An aspartate on a loop, just past the end of a helix, marks the site on this target, an HTH arsR-type domain-containing protein from the Terrabacteria group. The binder is a nanobody, numbered sequentially along its chain rather than by an antibody scheme. Every structure and effect on binding described here is a model's plausible estimate, and none has been measured.

Target sequence: MHKKEASELFKVLGNEDRVKIMKMLYNRGNLTFSELLQIIGCDNAELANSLNILIGVDLVSYDGNEYSCNKDHLNELLSFIVTPCGCTR

Starting nanobody: QVQLQESGGGLVQTGGSLRLSCKASGRTSDLYWMAWSRQAPGKQREFVASIYASTGSTYYSGSVKGRFTVSRDNAKETVYLQMNDLKPEDSAVYYCAAASKVSAYDNLEAYDYWGRGTQVTVSS

The two are predicted to dock like this:
Amino acid sequence: MHKKEASELFKVLGNEDRVKIMKMLYNRGNLTFSELLQIIGCDNAELANSLNILIGVDLVSYDGNEYSCNKDHLNELLSFIVTPCGCTR
Amino acid sequence: QVQLQESGGGLVQTGGSLRLSCKASGRTSDLYWMAWSRQAPGKQREFVASIYASTGSTYYSGSVKGRFTVSRDNAKETVYLQMNDLKPEDSAVYYCAAASKVSAYDNLEAYDYWGRGTQVTVSS
Repeated sequence: MHKKEASELFKVLGNEDRVKIMKMLYNRGNLTFSELLQIIGCDNAELANSLNILIGVDLVSYDGNEYSCNKDHLNELLSFIVTPCGCTR
Repeated sequence: QVQLQESGGGLVQTGGSLRLSCKASGRTSDLYWMAWSRQAPGKQREFVASIYASTGSTYYSGSVKGRFTVSRDNAKETVYLQMNDLKPEDSAVYYCAAASKVSAYDNLEAYDYWGRGTQVTVSS
């Protein structure tokens, strides 16, 4: 994962609703729009916007019915921080 | 500076298959999304399929899902569109696109680089 990509993904996750969406999809599995709406407690337009932002950077996928977390992509992002940085120089 | 070149277009019968290729050259290390779009005469350009470079995740419009497959060969800097079960409605000029932005997906306005297009014609 490149530094530019990681920076943009962390900016996207700098939002309470988007973090909550990612947490739910990661830990609870795939959810429909209606299920997410109930859990997040925002209006339809706000949820749709948050999901589109997350899909737009490939952190969430949509199969026509359910949303899912791209777990490998999210884990790669988190490992970017916890992996020793080669920037000691 | 990225240059995109499509190939593989042509004439095919209804129910047939065709494979498009898009070769990227230039400063390709900054590309995060590649996509296929199409435009039929008198219609607006529409999203067909996209692929995210680092994960290989693929996305499709509802009209092509299940029939078309986008894939990427990282070693060759080439993206493919395998088109199966072709219909007359699929007739269009197909364009390859690439985005240097991390956020693009199906938003064609986010794509910075565009190929010249290749004609696909499906006869009844």

That aspartate, Asp58, is ringed by the binder's Trp33, Tyr52, Thr55, Ser57 and Tyr59. CDR1 and CDR2 also reach the target's Glu5, while CDR3 runs from Lys4 to the helix end at Ile55, Gly56 and Val57. Every swap is made in the nanobody, on the best design so far.

## Trial 1: positions 54 and 103

The first trial puts arginine in place of Ser54, a CDR2 residue hydrogen-bonded to the target's Glu5, and alanine in place of Ser103, which grazes Gly56 and Val57 from CDR3. Predicted affinity falls sharply. No reliable complex emerges, and neither swap can be blamed alone.

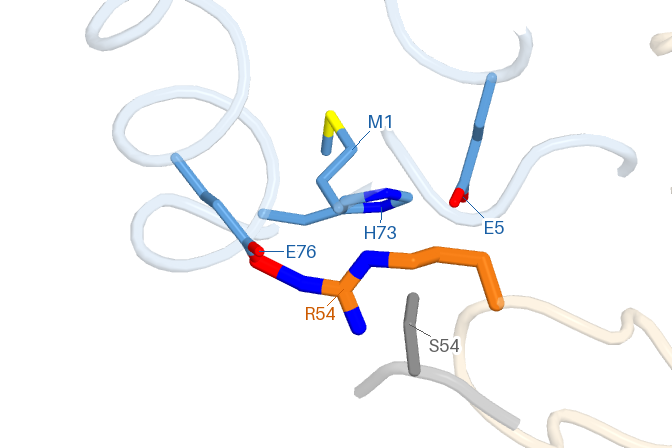
Arginine in place of Ser54 near the target's Glu5, His73 and Glu76, with the old side chain gray, the new one orange and target residues blue. Each close-up shows one of several predicted models, with close polar atoms joined by dashes; the text follows the consensus of the predictions, so the two can differ.

## Trial 2: positions 54 and 103 again

The same serines, by the target's Glu5 and Gly56, change differently: threonine in place of Ser54 and arginine in place of Ser103. The predicted effect is strongly negative. The binder cannot be placed with confidence, perhaps because arginine crowds the helix end.

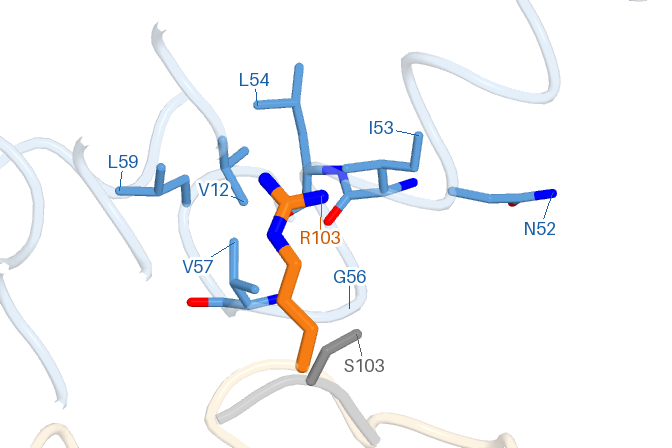
Arginine in place of Ser103, laid onto the earlier pose near the target's Asn52, Gly56 and Val57.

## Trial 3: position 52

Phenylalanine goes in place of Tyr52, a CDR2 residue that hydrogen-bonds to the target's Glu5 and lies against Asp58 and His73. Predicted affinity falls. The pose becomes uncertain, and since only a hydroxyl is removed, the bond to Glu5 probably matters.

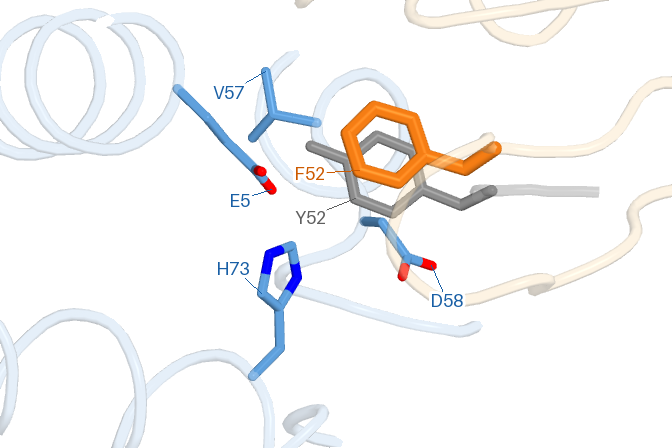
Phenylalanine in place of Tyr52, with the target's Glu5, Asp58 and His73.

## Trial 4: positions 54 and 102

Arginine in place of Ser54, the partner of the target's Glu5, is paired with serine in place of Val102, which rests on Glu5, Glu8 and Val57 from CDR3. A large fall in predicted affinity follows, with no dependable pose. Arginine may fit poorly despite its complementary charge, or serine may give up useful nonpolar contact.

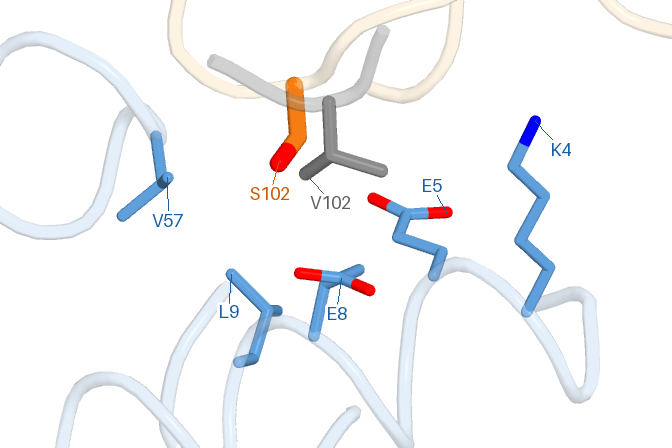
Serine in place of Val102, laid onto the earlier pose near the target's Glu5, Glu8, Leu9 and Val57.

## Trial 5: position 105

This trial has asparagine in place of Tyr105, a CDR3 residue lying over the target's Ile55 and Gly56. Predicted affinity rises, making this the best design so far.

Asn105 stays against Gly56 and hydrogen-bonds to the backbone of Ile55. Helix ends expose carbonyls, which may explain why an amide suits this spot. Elsewhere, the binder's Tyr59 gains a bond to Asn70 and Val102 reaches Leu9, while Tyr32 leaves Lys4, Tyr59 leaves Ile55, and framework Lys65 loses its bond to Asp63.

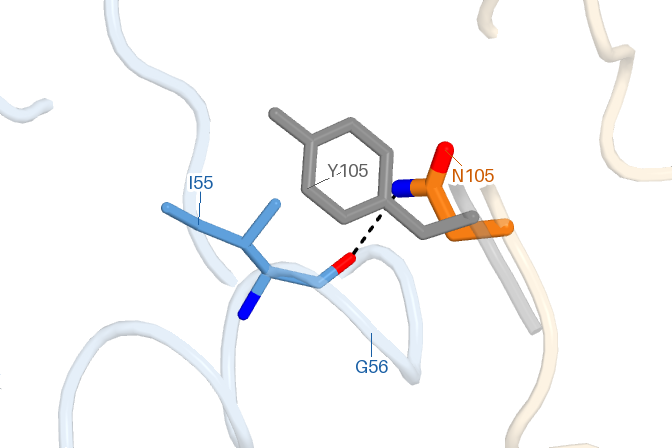
Asparagine in place of Tyr105, with the target's Ile55 and Gly56.

## Trial 6: positions 57 and 104

Aspartate goes in place of Ser57, which hydrogen-bonds to the target's Asp58, and in place of Ala104, whose backbone bonds to that of Gly56. The predicted effect is large and negative. No trustworthy pose remains; repulsion by Asp58 or by the helix-end carbonyls is a plausible cause.

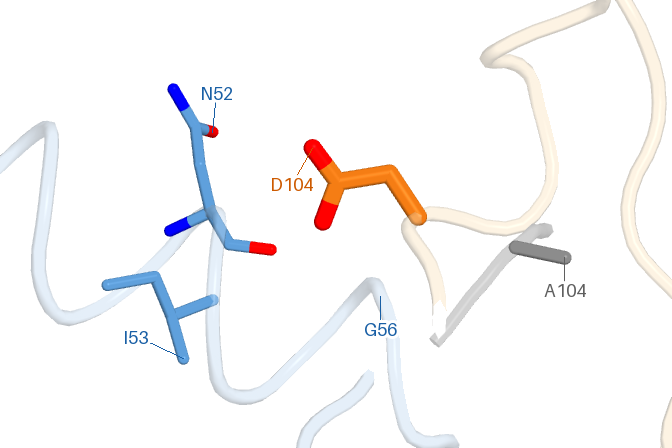
Aspartate in place of Ala104, laid onto the earlier pose near the target's Asn52, Ile53 and Gly56.

## Trial 7: positions 52 and 102

Here the swaps are tryptophan in place of Tyr52, which bridges the target's Glu5 and Asp58, and alanine in place of Val102, which touches Glu5, Glu8 and Leu9. Predicted affinity falls steeply. The complex is left unresolved, and either the missing hydroxyl or the reduced nonpolar surface could be responsible.

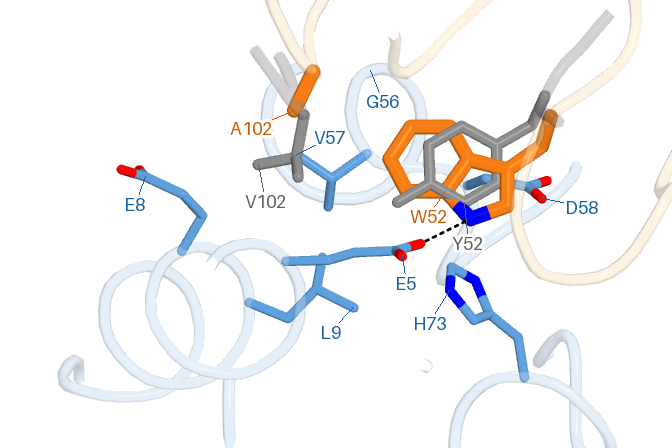
Tryptophan in place of Tyr52 and alanine in place of Val102, with the target's Glu5, Glu8, Leu9 and Asp58.

## Trial 8: position 33

In CDR1, arginine goes in place of Trp33, whose ring covers the target's Val57 and Asp58. The predicted effect is negative.

Arg33 hydrogen-bonds to the backbone of Gly56 instead of pairing with Asp58. The binder's Tyr52 and Val102 pick up Val57, but Tyr59 loses its bond to Asn70 and its close fit against Asp58, and Val102 leaves Glu5. A broad ring seems to support this patch better than a flexible cation.

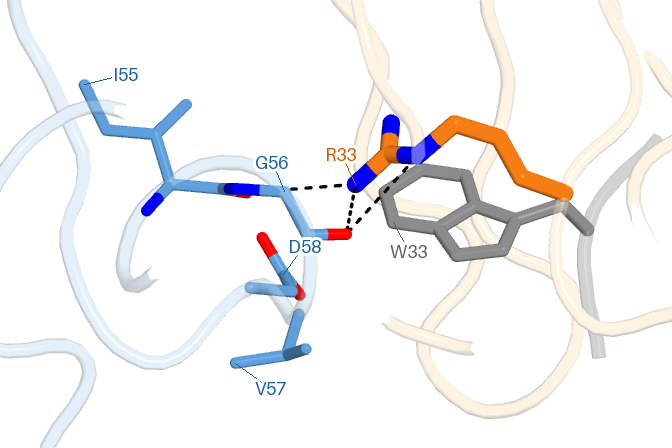
Arginine in place of Trp33, with the target's Gly56, Val57 and Asp58.

## Trial 9: positions 32 and 105

Phenylalanine in place of Tyr32, which leans on the target's Glu5 from CDR1, comes with arginine in place of Asn105, the partner of Ile55's backbone. Predicted affinity falls a long way, leaving no credible pose. Arginine may be too long to reproduce the asparagine's bond, though the swaps are not separated.

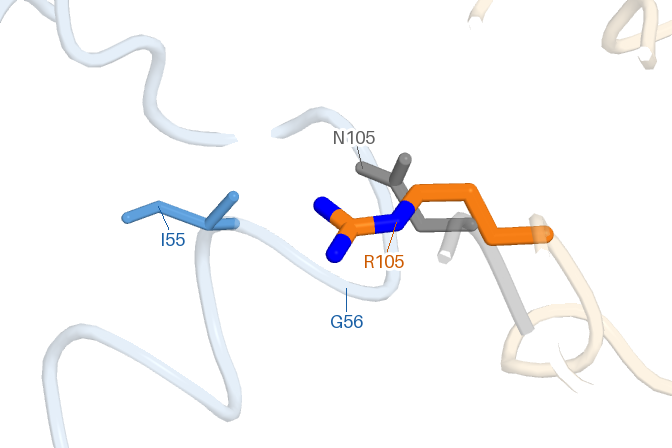
Arginine in place of Asn105, with the target's Ile55 and Gly56.

## Trial 10: positions 103 and 104

Asparagine goes in place of Ser103, at the edge of the target's Gly56 and Val57, and valine in place of Ala104, backbone-bonded to Gly56. The predicted effect is negative.

Asn103 settles against Val57 and Val104 keeps the backbone bond. The binder regains contacts with Lys4 and Asp63, while Val102 loses Leu9. These changes do not clearly explain the fall.

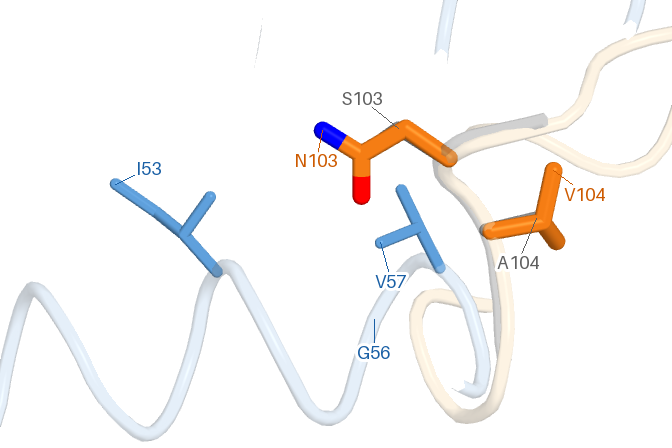
Asparagine in place of Ser103 and valine in place of Ala104, with the target's Ile53, Gly56 and Val57.

## Trial 11: position 103

The only swap is proline in place of Ser103, which just brushes the target's Gly56 and Val57. Predicted affinity falls sharply, and the pose is uncertain. With so little contact to lose, proline probably distorts the loop that presents the binder's Ala104 and Asn105.

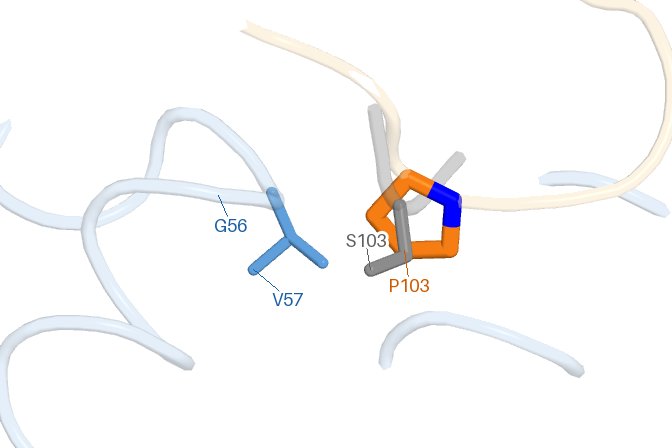
Proline in place of Ser103, laid onto the earlier pose beside the target's Gly56 and Val57.

## Trial 12: positions 32 and 57

Leucine in place of Tyr32, which rests on the target's Glu5, accompanies proline in place of Ser57, which bonds to Asp58. The predicted effect is strongly negative, with no reliable placement. Proline cannot donate a hydrogen bond and leucine lacks a flat ring, and either loss may count.

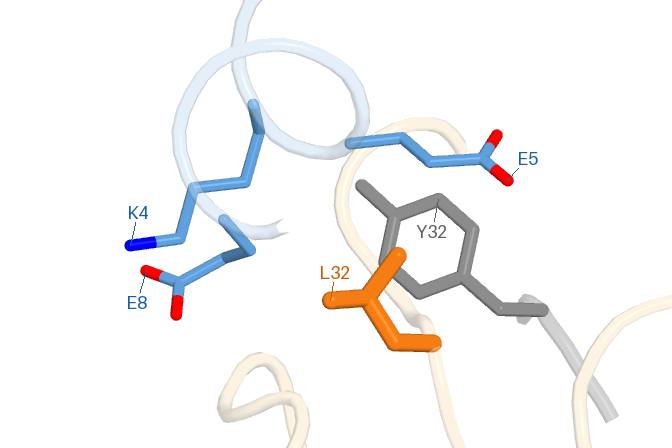
Leucine in place of Tyr32, with the target's Lys4, Glu5 and Glu8.

## Trial 13: position 52

Lysine goes in place of Tyr52, between the target's Glu5, Asp58 and His73. Predicted affinity falls heavily, and the model finds no convincing arrangement. Even between acids, a positive charge appears to be a poor substitute for a rigid ring carrying a hydroxyl.

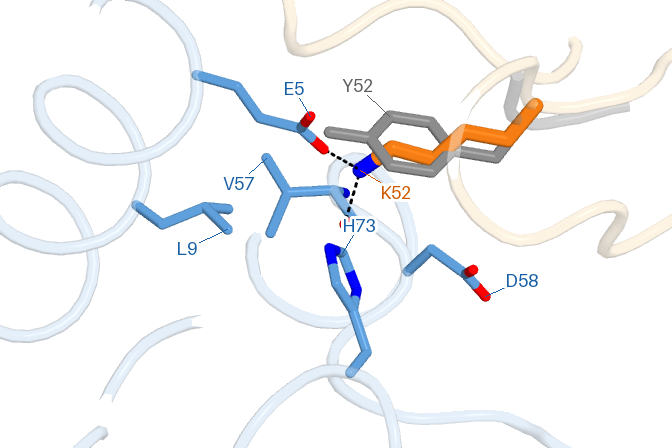
Lysine in place of Tyr52, with the target's Glu5, Asp58 and His73.

## Trial 14: position 57

Threonine in place of Ser57 adds a methyl group to a CDR2 residue bonded to the target's Asp58. The predicted effect is negative. Thr57 keeps the bond and fits more closely against Asp58, so the contacts offer no explanation.

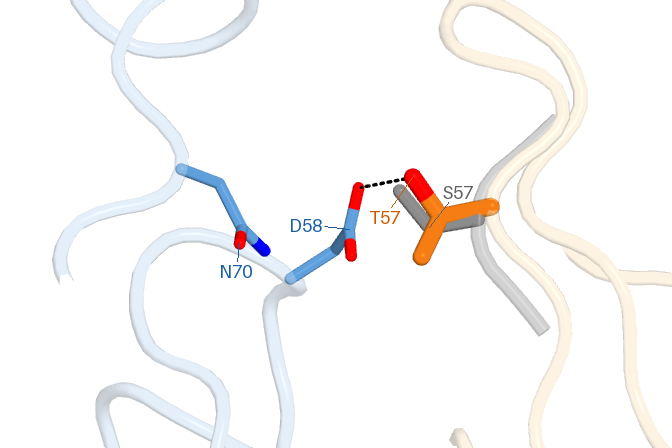
Threonine in place of Ser57, with the target's Asp58 and Asn70.

## Trial 15: positions 32 and 106

Phenylalanine goes in place of Tyr32, beside the target's Glu5, and in place of Asp106, a CDR3 residue with no steady target contact. Predicted affinity rises, and both swaps are carried forward.

Phe32 touches Lys4 as well as Glu5, and Phe106 lies on Ile55. The binder's Tyr59 also returns to Ile55, and Val102 to Val57. Covering the isoleucine and removing an acid near an acidic site could both help, but neither swap is isolated. The fall in trial 9 now looks more likely to stem from arginine.

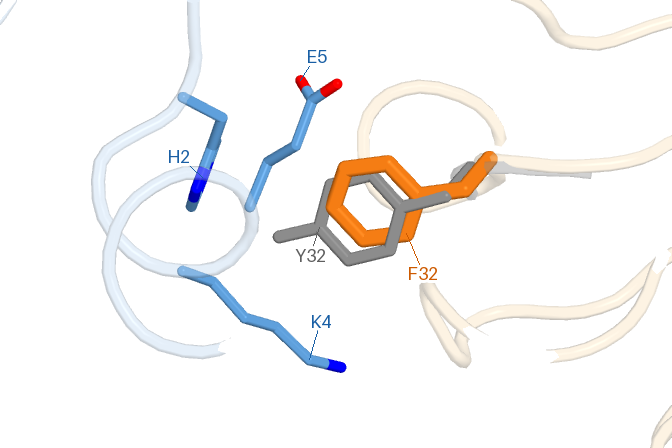
Phenylalanine in place of Tyr32, with the target's His2, Lys4 and Glu5.

## Trial 16: position 100

Lysine goes in place of Ser100, a CDR3 residue whose backbone bonds to the target's Lys4. The predicted effect is large and negative. No firm pose is found, possibly because the lysines repel each other.

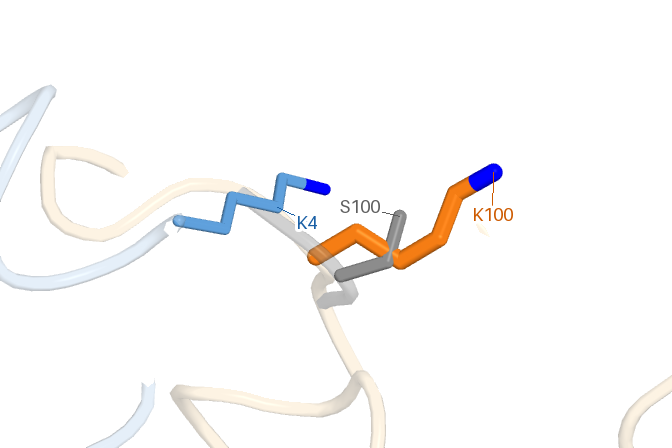
Lysine in place of Ser100, laid onto the earlier pose beside the target's Lys4.

## Trial 17: positions 32 and 52

Asparagine goes in place of Phe32, which covers the target's Lys4 and Glu5, and in place of Tyr52, which spans Glu5, Asp58 and His73. Predicted affinity falls steeply.

The binder's Asn32 keeps only Glu5, and its Asn52 merely skims Asp58. Although Val102 gains a backbone bond to Glu8 and Phe106 meets Gly56, Ala104 loses its bond to Gly56, and Trp33 and Val102 leave Val57. The short amides probably cannot fill the space the rings occupied.

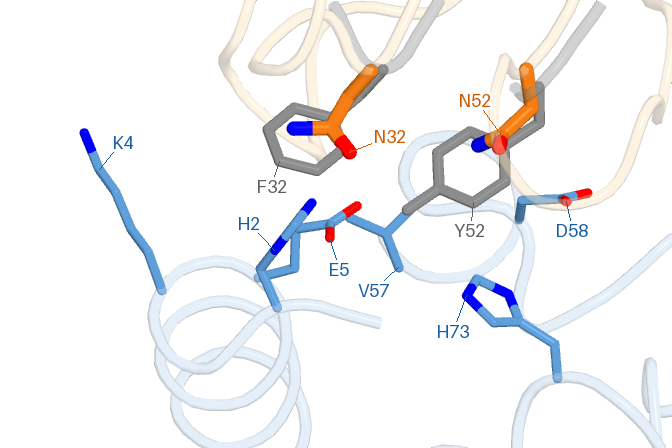
Asparagine in place of both Tyr52 and Phe32, with the target's Lys4, Glu5, Asp58 and His73.

## Trial 18: positions 54 and 103

Threonine in place of Ser54, bonded to the target's Glu5, is combined with asparagine in place of Ser103, near Gly56 and Val57. The predicted effect is negative. Thr54 keeps the bond and adds contact with Glu5, while Asn103 remains peripheral, so the cause is not evident.

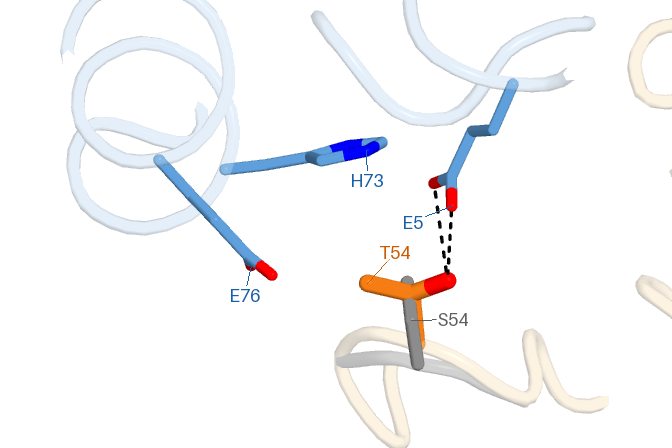
Threonine in place of Ser54, with the target's Glu5, His73 and Glu76.

## Trial 19: positions 57 and 100

Asparagine goes in place of Ser57, bonded to the target's Asp58, and phenylalanine in place of Ser100, backbone-bonded to Lys4. Predicted affinity rises, and both swaps are kept.

Asn57 bonds to Asp58 and nestles against it, while Phe100 only grazes Lys4. The binder's Tyr59 gains a bond to the backbone of Val60, and Ser54 loses its bond to Glu5. Threonine made similar contacts at position 57 without benefit, so the gain may lie in Tyr59's new bond, and neither swap can be credited alone.

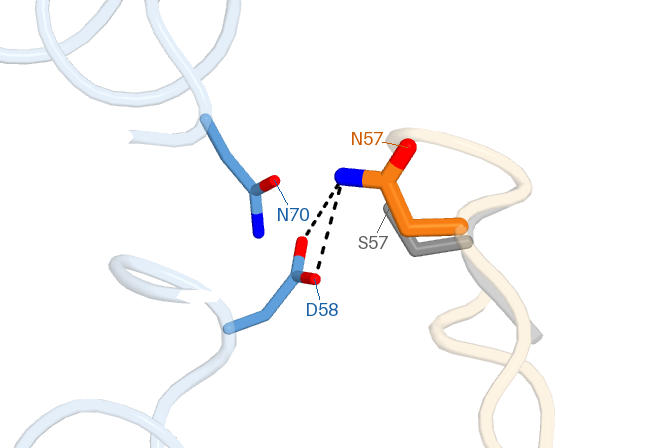
Asparagine in place of Ser57, with the target's Asp58 and Asn70.

## The final design and its site

The design from trial 19 is the overall best. It carries Phe32, Asn57, Phe100, Asn105 and Phe106, has a confidently modelled interface, and far exceeds the starting nanobody in predicted affinity.

Final nanobody: QVQLQESGGGLVQTGGSLRLSCKASGRTSDLFWMAWSRQAPGKQREFVASIYASTGNTYYSGSVKGRFTVSRDNAKETVYLQMNDLKPEDSAVYYCAAAFKVSANFNLEAYDYWGRGTQVTVSS

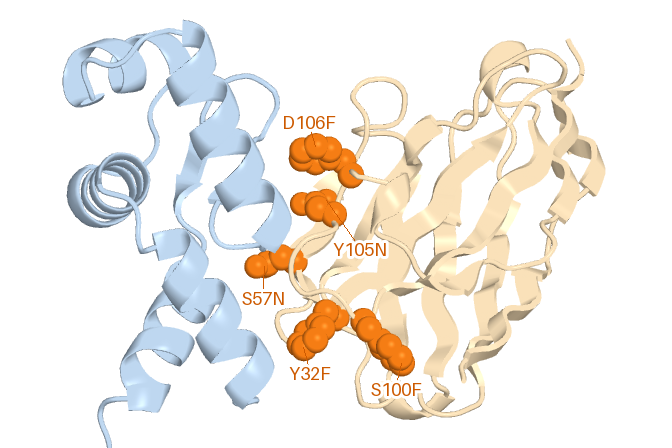
The final complex, with the target pale blue, the binder pale orange and side chains that differ from the start as orange spheres.

The predictions favor surrounding the target's Asp58 with rings and neutral hydrogen-bond donors: the binder's Trp33, Tyr52, Thr55, Asn57 and Tyr59. Tyr52, which also bonds to Glu5, fares better than every replacement tried. Along the target's first helix, they favor an aromatic ring at binder position 32 and keeping Val102 against Glu5, Glu8 and Leu9. At the helix end around Ile55 and Gly56, they favor the binder's small Ser103 and Ala104, an amide at 105 to bond with the backbone, and a hydrophobic ring at 106, although that ring was tested only in a pair.

The predictions disfavor proline at binder position 103 and, on evidence from paired swaps, proline at 57 or new acids at 57 and 104. Nor does this acidic site appear to reward positive charge, since every variant introducing arginine or lysine has lower predicted affinity.